User: What is the target, and where does the binder sit?

Target: MSNLFISVDYCNSRYQRPIIFTALIREEAEGGYSIMSPELGVVSQGETIGEAKENIVEVVELYLESARDIGILEEVLADAGVDLKTVSDSIVLSEYVTTPLQASMA

Starting nanobody, numbered sequentially: DVQLQASGGGSVQAGGSLRLSCVASQNIAHFPVMGWYRQVPGSQRERVALILLGYTSVAGSVEGRFTISRDNAKNSIYLQMNNLKPEDSAVYYCRAAHMKVYWGQGTQVTVSS

Model: The target is a HicB-like antitoxin domain protein from Methanomicrobia. The nanobody covers a largely hydrophobic helical surface, including target L62, Y63, S66 and I70, and reaches strand residues V43 and S44. Every structure and binding effect here is computed, not measured.

User: What does L53->I/Y55->K/A97->V do to the nanobody?

Model: Predicted affinity decreases, and no reliable complex emerges. In CDR2, L53 lay against target Y63, and Y55 against target I70 and I72; A97 in CDR3 only grazed the site. Lysine may suit those isoleucines poorly, but no substitution is isolated.

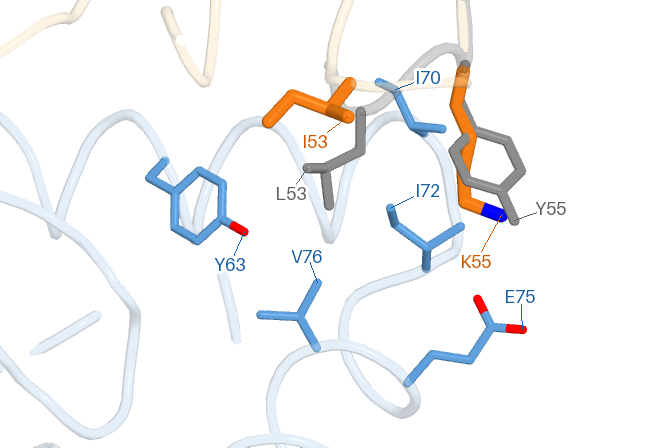
Y55->K and L53->I overlaid on the earlier complex near target Y63, I70 and I72, with old side chains gray, new ones orange and target residues blue. The close-ups each come from a single predicted structure, whose polar contacts are dashed; the discussion ignores those that don't recur across predictions.

User: And L50->Y/Y55->F/A97->S?

Model: This is a poorer predicted binder, with uncertain placement. CDR2's L50 touched target S66 and I70, where a tyrosine ring may be too bulky, though the other substitutions could also contribute.

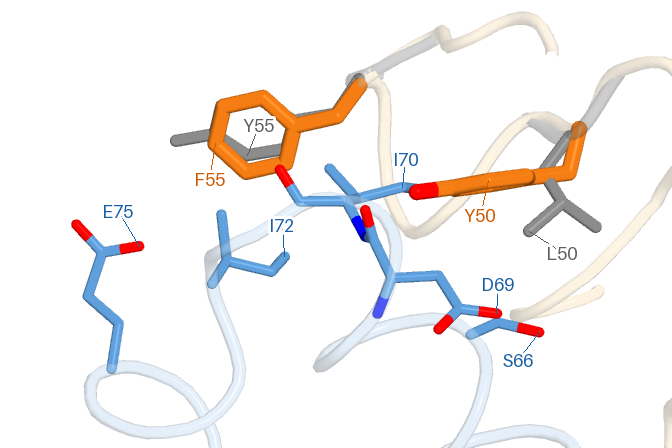
L50->Y and Y55->F overlaid on the earlier complex near target S66, I70 and I72.

User: What about Y55->L/V101->I?

Model: Predicted affinity holds steady, so the starting design remains the incumbent, the best so far. Both replacements are hydrophobic and keep the old partners: target I70 and I72 for L55, and E58, V59 and L62 for CDR3's I101.

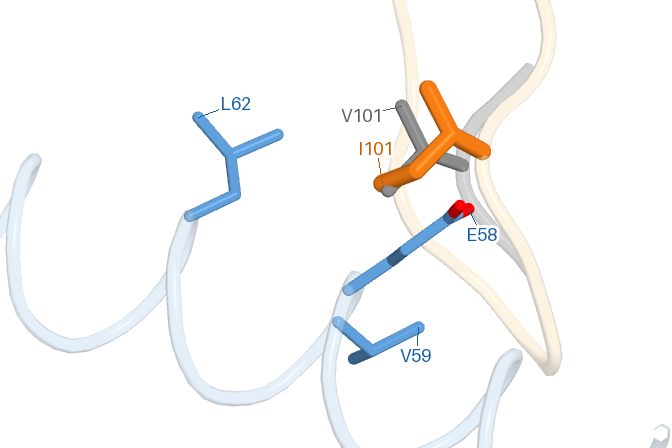
V101->I beside target E58, V59 and L62.

User: How does R95->S fare?

Model: It lowers predicted affinity, leaving no dependable binding mode. R95 in CDR3 rested against target L62, and serine probably cannot reach as far as arginine's long chain.

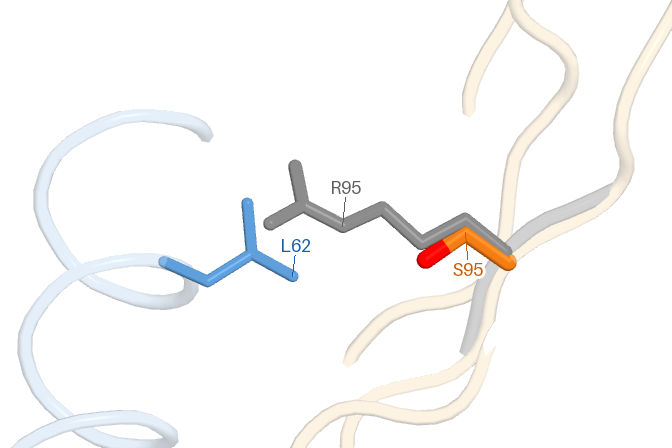
R95->S near target L62.

User: And S57->D?

Model: Predicted affinity increases, and this variant becomes the incumbent. The CDR2 residue touches target I70 both before and after, so the contacts do not explain the gain.

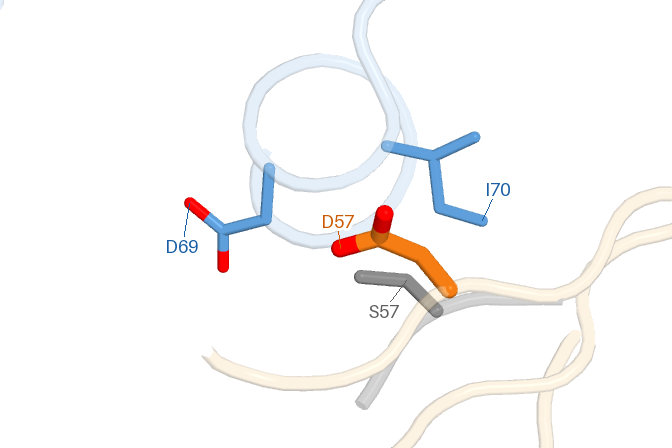
S57->D beside target D69 and I70.

User: What happens with V33->I/L52->G/R95->S?

Model: Predicted affinity falls sharply, with no credible docking. CDR1's V33 met target L62 and S66, while CDR2's L52 nestled among target Y63, S66, A67 and I70. Glycine would leave that hydrophobic patch uncovered, but R95->S was already unfavorable alone.

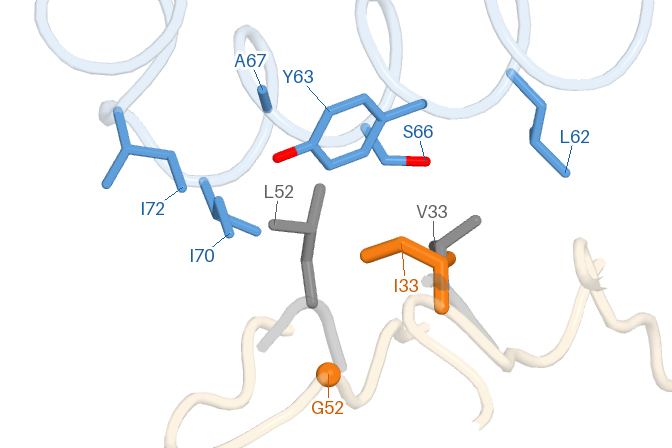
L52->G and V33->I near target L62, Y63, S66 and I70.

User: What about L52->Y/Y55->M/V101->T?

Model: The result is a much poorer predicted binder whose position is unresolved. Tyrosine may crowd the helix where L52 fitted. The contacts of Y55 with target I70 and I72, and of V101 with target E58 and L62, could suffer too.

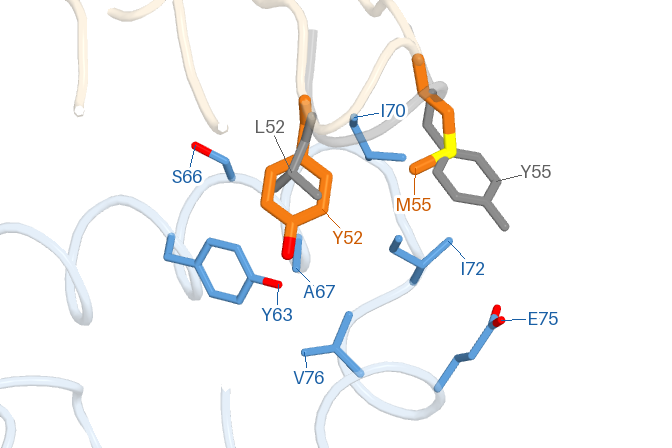
L52->Y and Y55->M near target Y63, A67, I70 and I72.

User: And K100->R/V101->D?

Model: Predicted affinity increases greatly, making this the incumbent. K100 touched target N55, and V101 touched target E58 and L62, yet neither replacement holds a steady contact. The nanobody shifts: its H30 reaches target V43, its P32 reaches target V59, and framework R47 trades a salt bridge with target D69 for contact with I70. The benefit may come from this repositioning, and neither substitution can take sole credit.

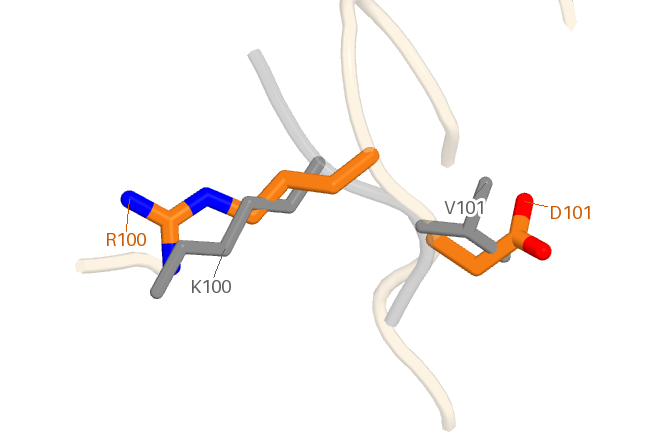
V101->D and K100->R, with the old binder overlaid on the new complex and no target residue close enough to draw.

User: What does P32->A/L53->T/H98->L do?

Model: It causes a large drop in predicted affinity, and no trustworthy complex forms. CDR1's P32 and CDR2's L53 both leaned on target Y63, and smaller residues would cover less of its ring. Leucine also lacks the polar side chain of CDR3's H98, which hydrogen-bonded to the target's V43 backbone. Their shares cannot be separated.

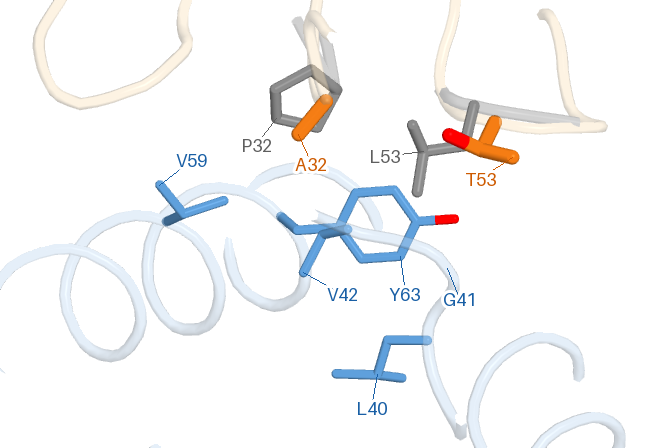
L53->T and P32->A near target G41, V59 and Y63.

User: And M99->T?

Model: Predicted affinity is essentially unchanged, and the incumbent stays. In CDR3, M99 touched target N55, E58 and V59; the shorter threonine keeps only N55. The lost contacts seem dispensable here.

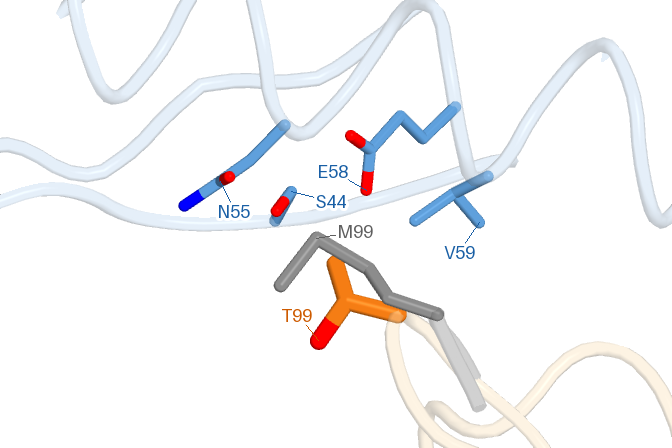
M99->T near target N55, E58 and V59.

User: How about L52->V/L53->R/M99->T?

Model: This is neither a better nor a poorer predicted binder, so nothing carries forward. The nanobody shifts, and V52 adds target I72 to leucine's partners. R53 keeps target Y63, swaps G41 for V76 and forms a salt bridge with D79, while T99 hydrogen-bonds through backbone to target S44. Losses elsewhere, including binder P32's contact with target V59, may offset these additions.

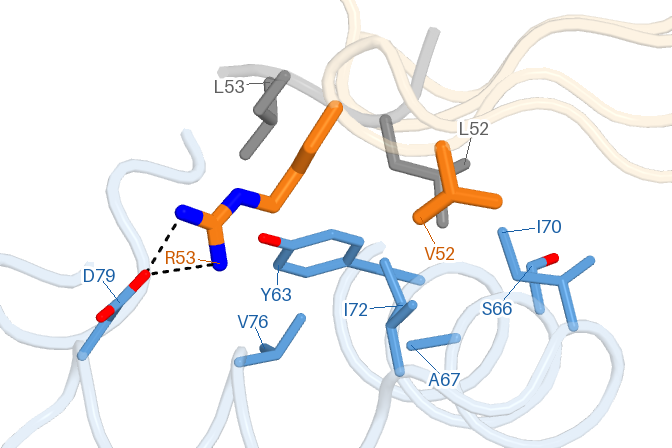
L52->V and L53->R near target Y63, I72, V76 and D79.

User: What about L50->F/Y55->F?

Model: Predicted affinity decreases steeply, with no convincing placement. In the incumbent, L50 touches target I70, and Y55 lies along target I72, E75 and V76 and hydrogen-bonds to D79. Phenylalanine lacks tyrosine's hydroxyl and may be too large at position 50; either could matter.

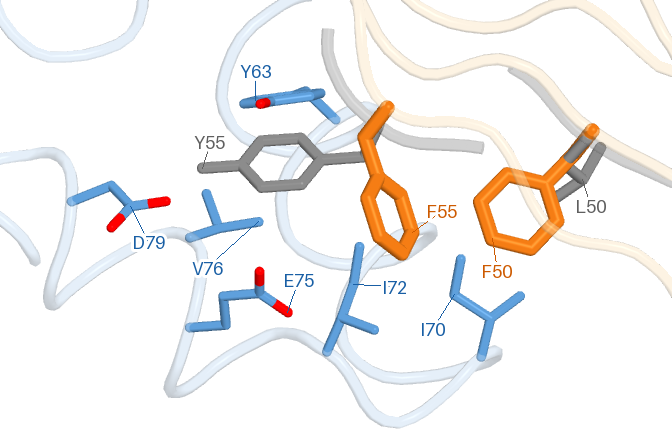
Y55->F and L50->F overlaid on the earlier complex near target I70, I72 and D79.

User: And L52->Y/L53->I?

Model: This variant is a far poorer predicted binder, without a well-defined complex. Both leucines contacted target Y63. A second setback involving Y52 suggests limited room against the helix, although isoleucine's branching at 53 may also interfere.

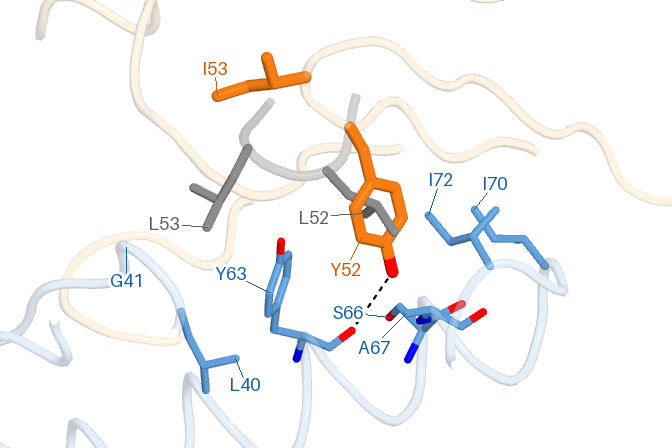
L52->Y and L53->I near target G41, Y63, A67 and I70.

User: What does L52->V do alone?

Model: Predicted affinity decreases. Valine keeps target Y63, S66 and I70 but loses A67, so it probably fills the space less well in this arrangement, even though binder A97 now meets target L62.

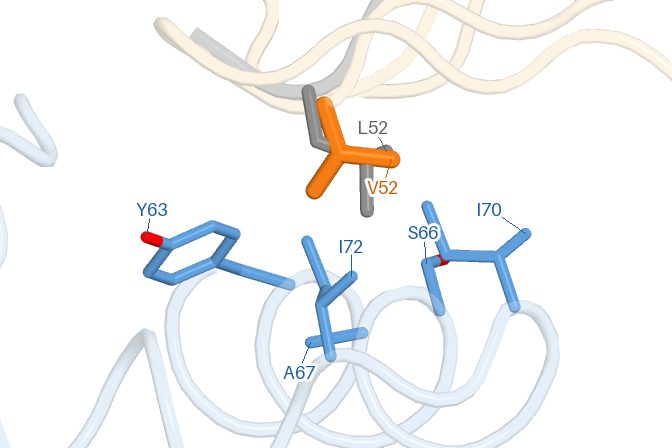
L52->V beside target Y63, S66, A67 and I70.

User: And L52->V/A97->L/H98->Y?

Model: A better predicted binder results, and it becomes the incumbent. Where A97 only brushed target L62, leucine covers V59, L62 and Y63, a good hydrophobic match. Y98 rests on target V43 without histidine's hydrogen bond. The nanobody shifts, and V52 touches all of leucine's partners plus target I72. Since valine alone was unfavorable, the gain apparently needs one or both CDR3 substitutions.

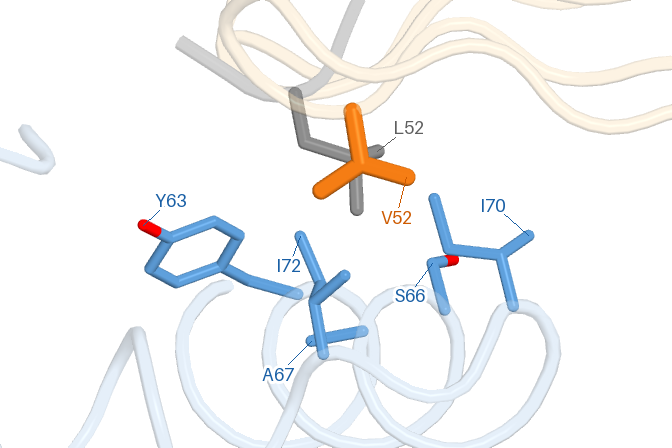
L52->V among target Y63, S66, A67, I70 and I72.

User: What about L53->R/D57->E/D101->E?

Model: Predicted affinity stays about level, so these are not kept. R53 retains contact with target Y63 and adds hydrogen bonds to it and to the L40 and G41 backbone, perhaps offset by the cost of burying a charge. E57 and E101 touch target I70 and L62 respectively, as the aspartates did.

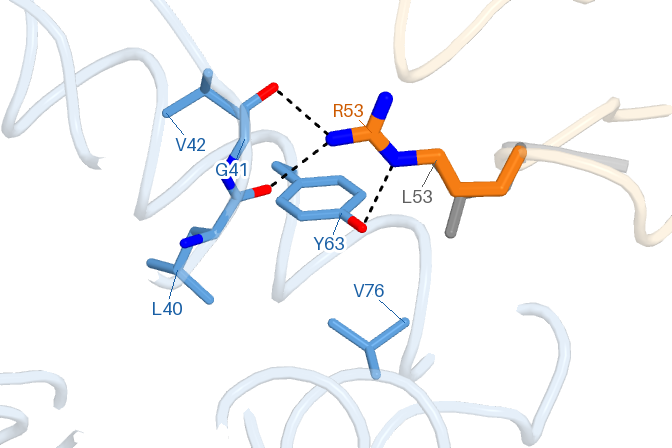
L53->R near target L40, G41 and Y63.

User: Which design is best overall?

Model: The one carrying L52->V/S57->D/A97->L/H98->Y/K100->R/V101->D. It is a far better predicted binder than the start, with a confidently modelled interface.

Its sequence: DVQLQASGGGSVQAGGSLRLSCVASQNIAHFPVMGWYRQVPGSQRERVALIVLGYTDVAGSVEGRFTISRDNAKNSIYLQMNNLKPEDSAVYYCRALYMRDYWGQGTQVTVSS

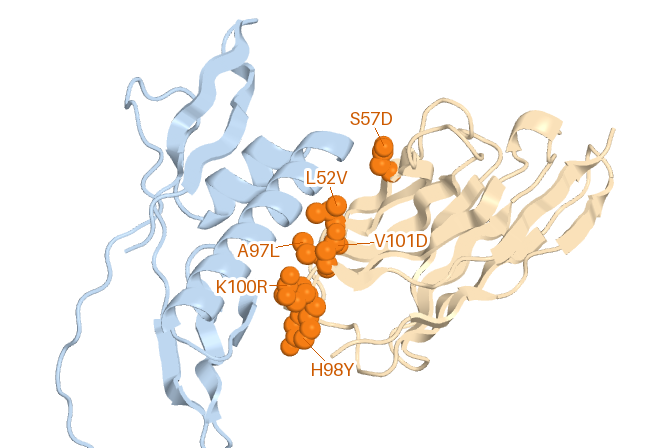
The whole final complex, with the target pale blue, the binder pale orange and side chains that differ from the start as orange spheres.

User: What does this target want from a binder?

Model: The predictions favor close hydrophobic cover of its helical face. Binder P32, V33 and L53 gather around target Y63, L50 and V52 meet target S66 and I70, Y55 touches target I72, and L97 spans target V59, L62 and Y63. Position 52 seems to need a medium aliphatic side chain, with valine's value depending on the other substitutions. Binder Y98 and M99 engage the target strand, including a backbone hydrogen bond to S44.

They also favor keeping binder R95, which now hydrogen-bonds to target S66, along with an acidic residue at 57 and the R100/D101 pair. Shortening R95 is best avoided, as are aromatics at 50 or 52 and glycine at 52, though the evidence against those comes only from combined substitutions. The extra polar bonds from arginine at 53 bring no net predicted gain in either variant containing it.